Side-chain variants of a helical minibinder against an AsnC/Lrp ligand-binding domain

The starting design was an 80-residue minibinder that laid two helices across the β-sheet of its target, a transcription regulator AsnC/Lrp ligand binding domain-containing protein. The binder's second and third helices also met a helix near the target's C-terminus.

Target sequence: MVTAIVFVNAETDRIPEVAQEIADLDGVTEVYSVTGAIDLVAMVRVRELDDLSAVVSDRLNKVGGIIETETHIAFRAFSKHDLEAAFSLGS

Starting design: SEPQRLLGQLVSAMRSAEDPLLKQAAIFFIVEFMEGMPEVDSPESERRTTELARSLLARFRAAEEAWRRREAAASGAHHQ

Folding the sequences together gives this model.
């Protein structure tokens, strides 16, 4: 199982339509509208990396009104304990 | 909603992070936070989720600041 978060910027008057179309894609589990430099945040969960490419590159990027996307894969090496270690190593 | 607003702040903090380790840690935090959002089913659980997110965001930003100070000292701040 591969998990990624995708940041989406969309044309302002199409954000609700873009969000709904993204939410309907297979592999997209959640989509939230946010404030700031990014309009939407989508969570993608698929079985394999090739499936992630199909969702993001082949399907998501073809949604009308998307300006830009930014994909971040959650690597298995980071867990709740890894987060605590990262904060401690910052000292 | 308040959790969605805080999600936006977490995303902004992750995108501005310069330490690759902290940036990766923020990705995991965002994933776990988003997984918990559908389970917010009461005003109490929403308040607890909001307070936890604010606390972790503050800790994340403090860790980033500490990392920046260490990097500046290690590389000689006058030559940045």
């Amino acid at each position: 199982m591969v998990t990624a978060i995708v940041f989406v910027n969309a044309e302002t008057d199409r954000i609700p339509e873009v969000a709904q179309e993204i939410a309907d894609l297979d592999g997209v589990t959640e989509v939230y509208s946010v404030t700031g430099a990014i309009d939407l945040v989508a969570m993608v969960r698929v079985r394999e990396l090739d499936d992630l490419s199909a969702v993001v590159s082949d399907r998501l990027n073809k949604v009308g009104g998307i300006i830009e996307t930014e994909t971040h894969i959650a690597f298995r090496a980071f867990s709740k304990h890894d987060l605590e270690a990262a904060f401690s190593l910052g000292s | 909603s308040e959790p969605q607003r805080l999600l936006g702040q977490l995303v902004s903090a992750m995108r501005s992070a310069e330490d690759p380790l902290l940036k990766q840690a923020a990705i995991f935090f965002i994933v776990e936070f988003m997984e918990g959002m559908p389970e917010v089913d009461s005003p109490e659980s929403e308040r607890r989720t909001t307070e936890l997110a604010r606390s972790l965001l503050a800790r994340f930003r403090a860790a980033e600041e500490a990392w920046r100070r260490r990097e500046a000292a290690a590389s000689g701040a006058h030559h940045q």

All structures and outcomes described here were computed, so each comparison reflects a prediction and not a measured affinity. Each candidate was made from, and compared with, the parent sequence, meaning the best design up to that point.

The first candidate, Gln4Glu, changed a first-helix glutamine that rested against target Tyr32. Predicted affinity was essentially unchanged, and the parent sequence was kept. The glutamate lay against target Ser33 instead, suggesting that this edge of the interface could accommodate a negative charge without profiting from it.

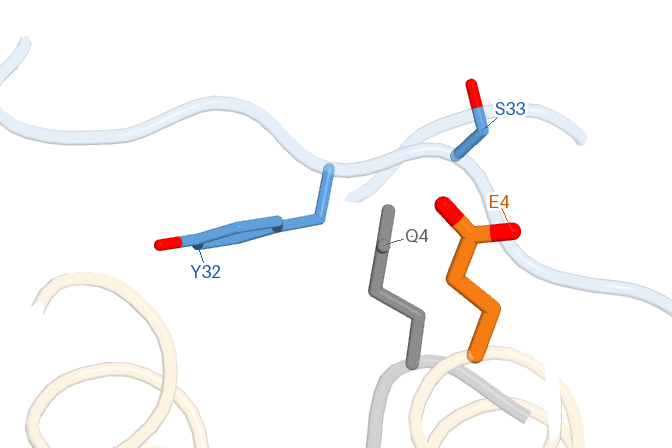
Gln4Glu beside target Tyr32 and Ser33, with the old side chain in gray, the new one in orange and target residues in blue. The close-ups each come from a single predicted structure, whose polar contacts are dashed; only those that persist from model to model count as bonds in the text.

Ala25Glu replaced a second-helix alanine that only grazed target Leu83 and Ala86. The predicted effect was neutral, and the mutation was dropped. The glutamate found no lasting partner on the target, which probably explains why it mattered so little.

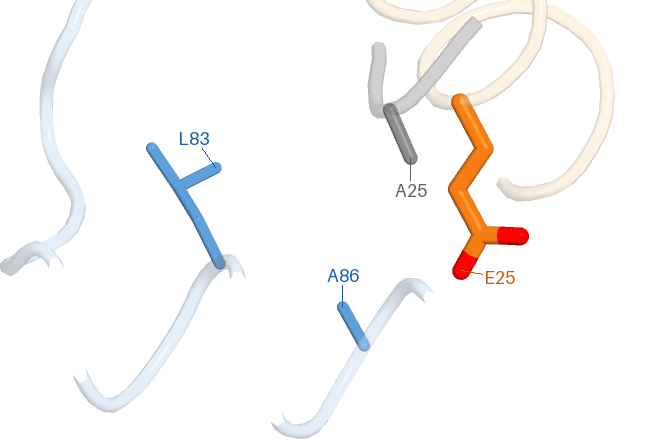
Ala25Glu with target Leu83 and Ala86.

In the first helix, Met14Gln altered a residue lying against Phe7 and His72 of the target's sheet. Predicted binding was stronger, and this candidate became the parent sequence. Gln14 retained only the Phe7 contact, but binder Gln24 gained a hydrogen bond to the backbone of target Ile73, and binder Ile30 reached Phe7. The benefit may therefore have been indirect, arising from how the second helix settled.

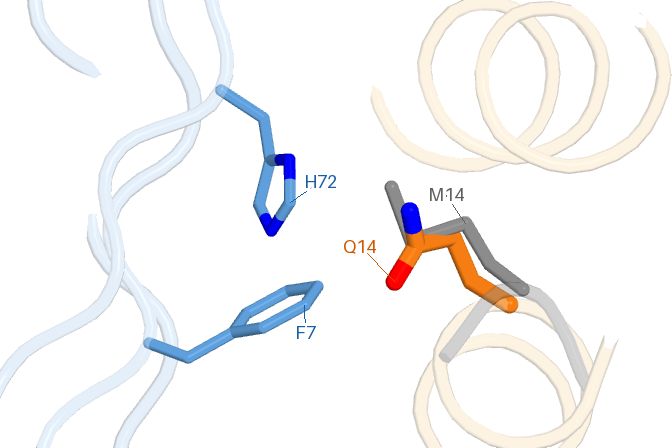
Met14Gln with target Phe7 and His72.

Gln4Glu+Ile27Thr changed a glutamine then hydrogen-bonded to the backbone of target Ser33 and an isoleucine touching target His72. Predicted affinity stayed about level, and neither mutation was retained. Glu4 made only glancing contact, whereas Thr27 met target Ile5, His72 and Ala74. Binder Gln14 gained a hydrogen bond to His72 while binder Val31 lost target Ile5, so gains and losses may have cancelled.

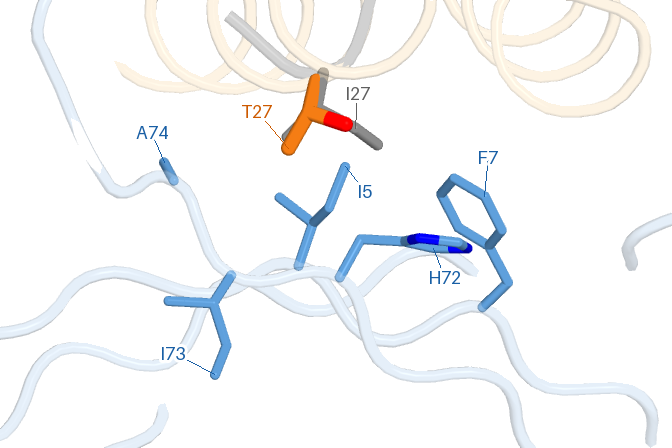
Ile27Thr among target Ile5, Phe7, His72, Ile73 and Ala74.

Phe29Tyr added a hydroxyl to a second-helix ring that leaned on target Leu83. There was no appreciable change in predicted binding, and the parent sequence stood. The tyrosine lay along target Lys80 and hydrogen-bonded to target Glu84. Such a bond may have done little more than replace bonds to water.

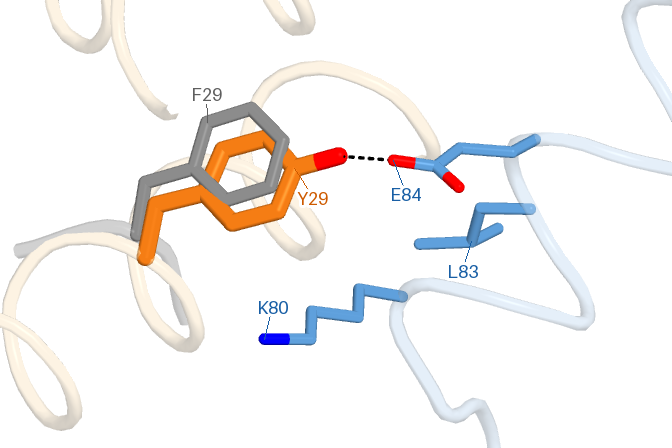
Phe29Tyr with target Lys80, Leu83 and Glu84.

Gln14Pro replaced the first-helix glutamine that contacted target Phe7. Predicted affinity decreased sharply, and the candidate was set aside. Proline still touched Phe7, although binder Phe28 lost target Ala74 and Arg76. Proline lacks the amide hydrogen needed for helical hydrogen bonding, so strain in the binder's helix was a likely cause.

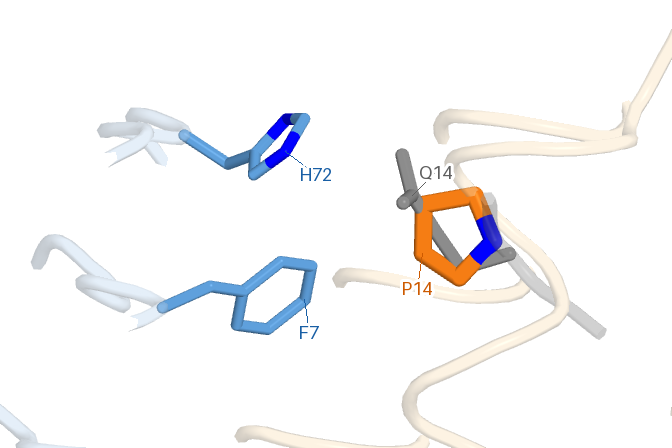
Gln14Pro with target Phe7 and His72.

Ile30Val+Glu35Arg altered two second-helix residues, an isoleucine touching target Ile5 and Phe7 and a glutamate salt-bridged to target Arg45. The pair was predicted to destabilize the complex and was not kept. The shorter valine lost Phe7, and Arg35, although touching target Met43, placed a positive charge near Arg45. Both charge repulsion and looser packing were plausible causes, but their contributions could not be separated.

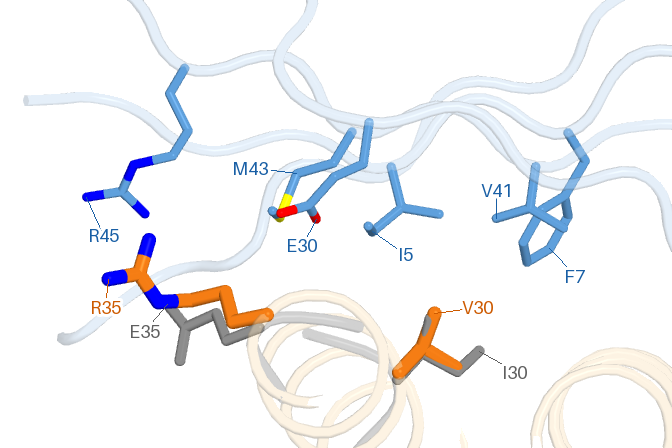
Ile30Val+Glu35Arg with target Ile5, Phe7, Glu30, Val41, Met43 and Arg45.

Arg15Ala shortened a first-helix arginine that lay across target Phe7 and Ile38 and formed a salt bridge with target Glu70. Predicted binding was weaker, so the arginine stayed. Alanine had no persistent contact with the target. The site appeared to suit arginine's combination of a long aliphatic stem and a charged tip.

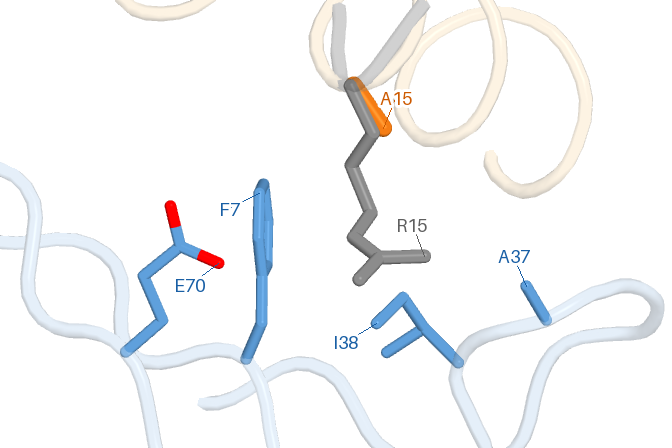
Arg15Ala with target Phe7, Ala37, Ile38 and Glu70.

In the second helix, Phe28Tyr modified a ring nestled against Ala74, Arg76, Ala77 and Phe78, in the stretch leading to the target's C-terminal helix. The predicted effect was negligible, and phenylalanine was retained. Tyrosine merely brushed target Lys80 and Leu83, while binder Leu21 picked up target Phe78, perhaps compensating for the lost packing.

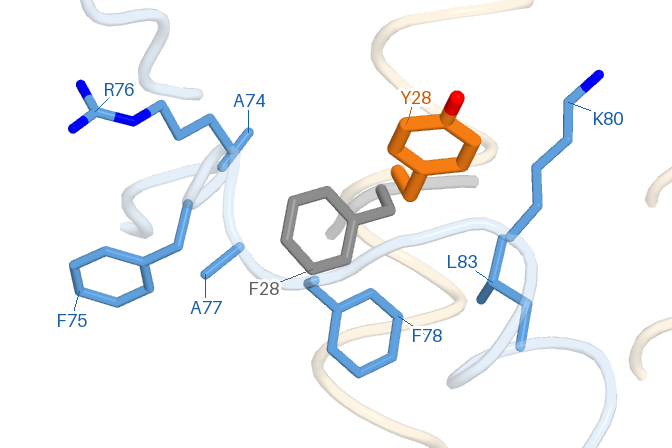
Phe28Tyr with target Ala74 through Phe78, Lys80 and Leu83.

Phe28Leu exchanged the same ring, with the same target neighbours, for a smaller aliphatic side chain. Predicted affinity was comparable to that of the parent sequence, which remained in place. Leucine contacted target Ala74 and Leu83. Together with the tyrosine variant, this suggested that the position tolerated different bulky side chains and did not require an aromatic one.

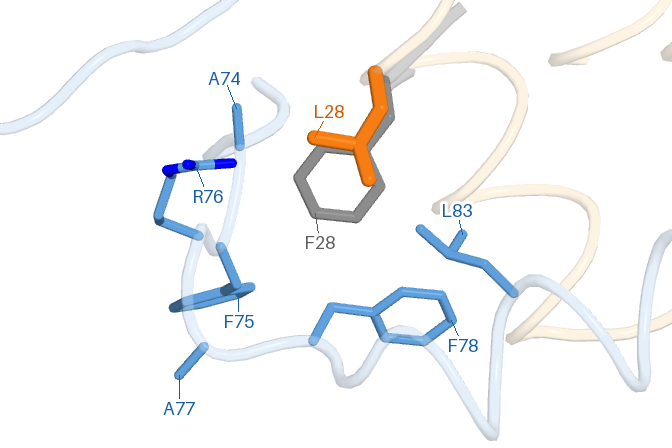
Phe28Leu with target Ala74 through Phe78 and Leu83.

Ala25Leu enlarged the second-helix alanine, which in this parent sequence scarcely reached target Leu83. The mutation was predicted to boost binding and was carried forward. Leu25 settled against target Leu83 and Glu84, and binder Leu21 and Gln24 also gained contact with Leu83. Since glutamate had made no difference here, the gain probably came from nonpolar bulk against the target helix and not from size alone.

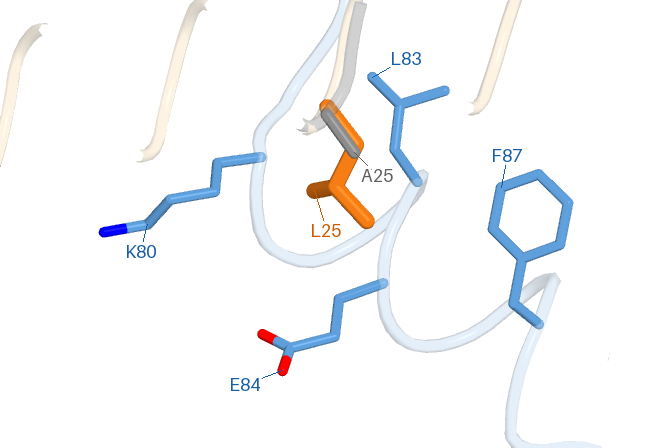
Ala25Leu with target Lys80, Leu83, Glu84 and Phe87.

Met34Glu changed a second-helix methionine seated on the target's sheet among Glu30, Tyr32, Val41, Ala42 and Met43. The predicted effect was strongly negative, and methionine was kept. No reliable bound arrangement emerged, so the glutamate's contacts could not be described. Burying a carboxylate in a largely hydrophobic patch beside target Glu30 would be expected to be costly.

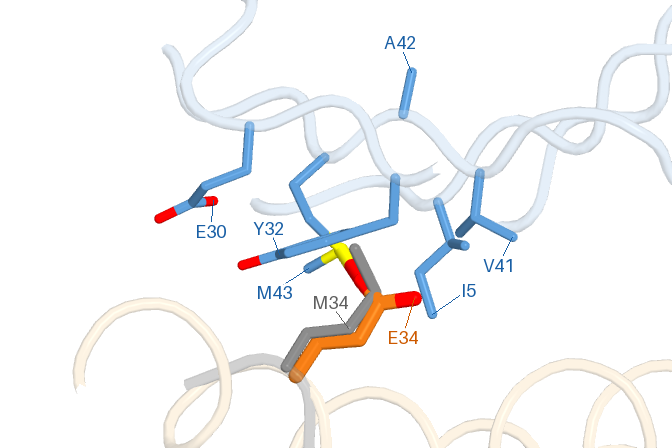
The site of Met34Glu with target Ile5, Glu30, Tyr32, Val41, Ala42 and Met43.

Asp19Met lay in the loop between the binder's first two helices, where aspartate skimmed target Phe87. Predicted binding was much the same, and the mutation was not adopted. Methionine made fuller contact with Phe87, but binder Leu21 lost target Phe78, possibly an even trade.

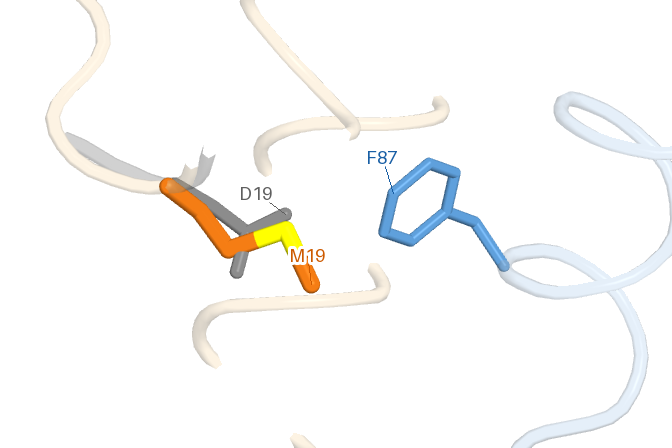
Asp19Met with target Phe87.

Gln4Arg+Pro38Ala replaced a glutamine then resting on target Tyr32 and a second-helix proline that had no consistent target contact in this parent sequence. Predicted affinity increased, and both mutations entered the parent sequence. Arg4 hydrogen-bonded to target Ser33, while Ala38 touched target Glu30 and formed a hydrogen bond through its own backbone to target Tyr32. Arginine's reach or the removal of proline's backbone constraint may have helped, but neither mutation was tested alone.

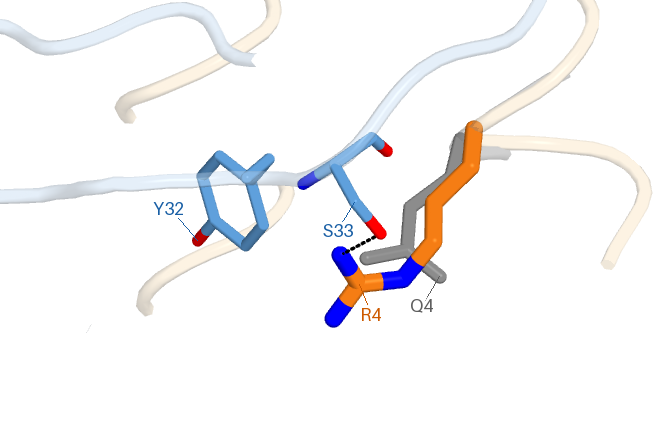
Gln4Arg with target Tyr32 and Ser33.

Phe33Leu changed a second-helix residue that made no sustained contact with the target. It was predicted to stabilize the complex and was retained. Leucine did not engage the target either, and binder Arg4 merely exchanged its hydrogen bond to target Ser33 for a packing contact. The contacts did not explain this result, although altered packing within the binder was one possibility.

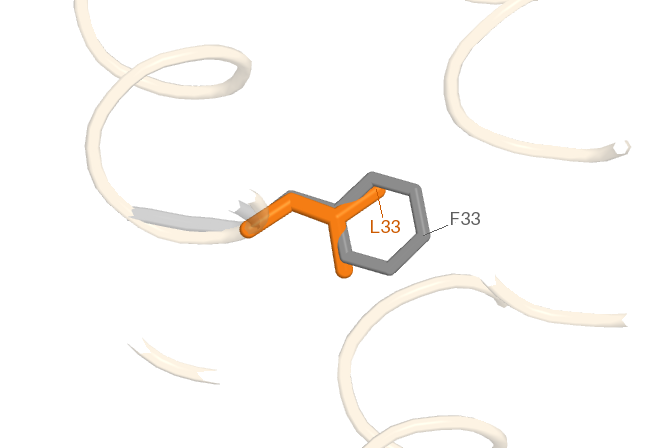
Phe33Leu, with no target residue near enough to be drawn.

Val11Trp substituted a first-helix valine that sat against target Phe7 and Ile38. The mutation was predicted to diminish binding greatly and was discarded. Tryptophan kept both contacts and added target Ala37, but binder Arg15 lost its packing against Phe7 and Ile38, and binder Arg4 lost target Ser33. The large indole probably crowded a site already well filled by valine.

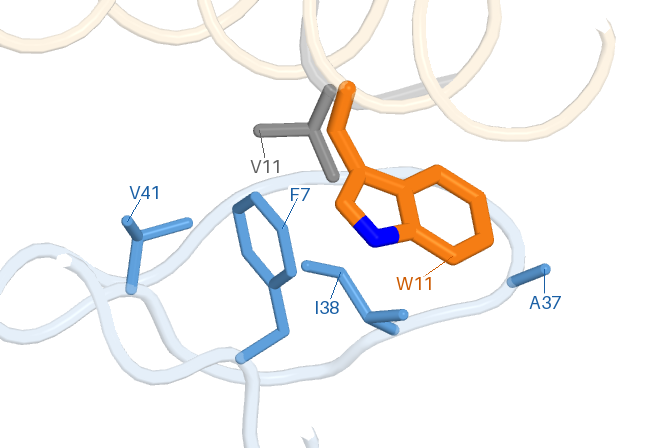
Val11Trp with target Phe7, Ala37, Ile38 and Val41.

The best design of the series was thus Gln4Arg+Met14Gln+Ala25Leu+Phe33Leu+Pro38Ala. Its predicted binding was far stronger than that of the starting design, and its interface was modelled with confidence.

Final design: SEPRRLLGQLVSAQRSAEDPLLKQLAIFFIVELMEGMAEVDSPESERRTTELARSLLARFRAAEEAWRRREAAASGAHHQ

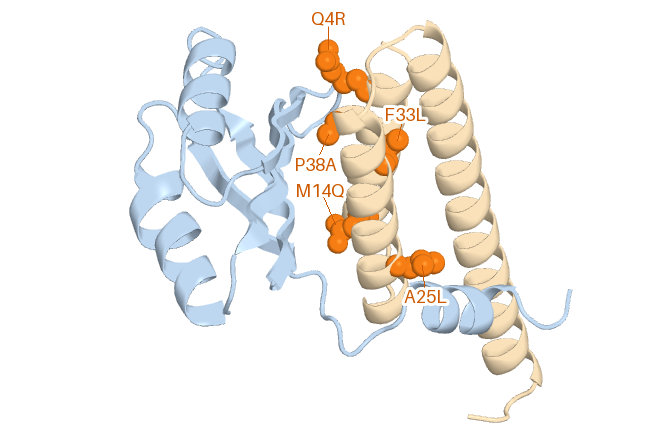
The whole final complex, with the target in pale blue, the binder in pale orange and side chains that differ from the start as orange spheres.

Overall, the predictions favored a hydrophobic binder face over the target's sheet. Binder Met34 occupied the patch around target Tyr32, Val41 and Met43, binder Ile27, Ile30 and Val31 surrounded target Ile5, and the binder's compact Val11 met target Phe7 and Ile38. Complementary charges flanked this face, with binder Arg15 paired to target Glu70 and binder Glu35 to target Arg45. Against the target's C-terminal helix, leucine was preferred at binder position 25, where it joined binder Leu21 and Phe28 around target Leu83. Elsewhere in the binder, the predictions favored glutamine at 14, leucine at 33, and arginine at 4 together with alanine at 38, while positions 19, 28 and 29 tolerated the substitutions tried. They argued against a negative charge at 34, a very large ring at 11, proline at 14, truncation of Arg15, and a positive charge at 35 combined with a shorter side chain at 30.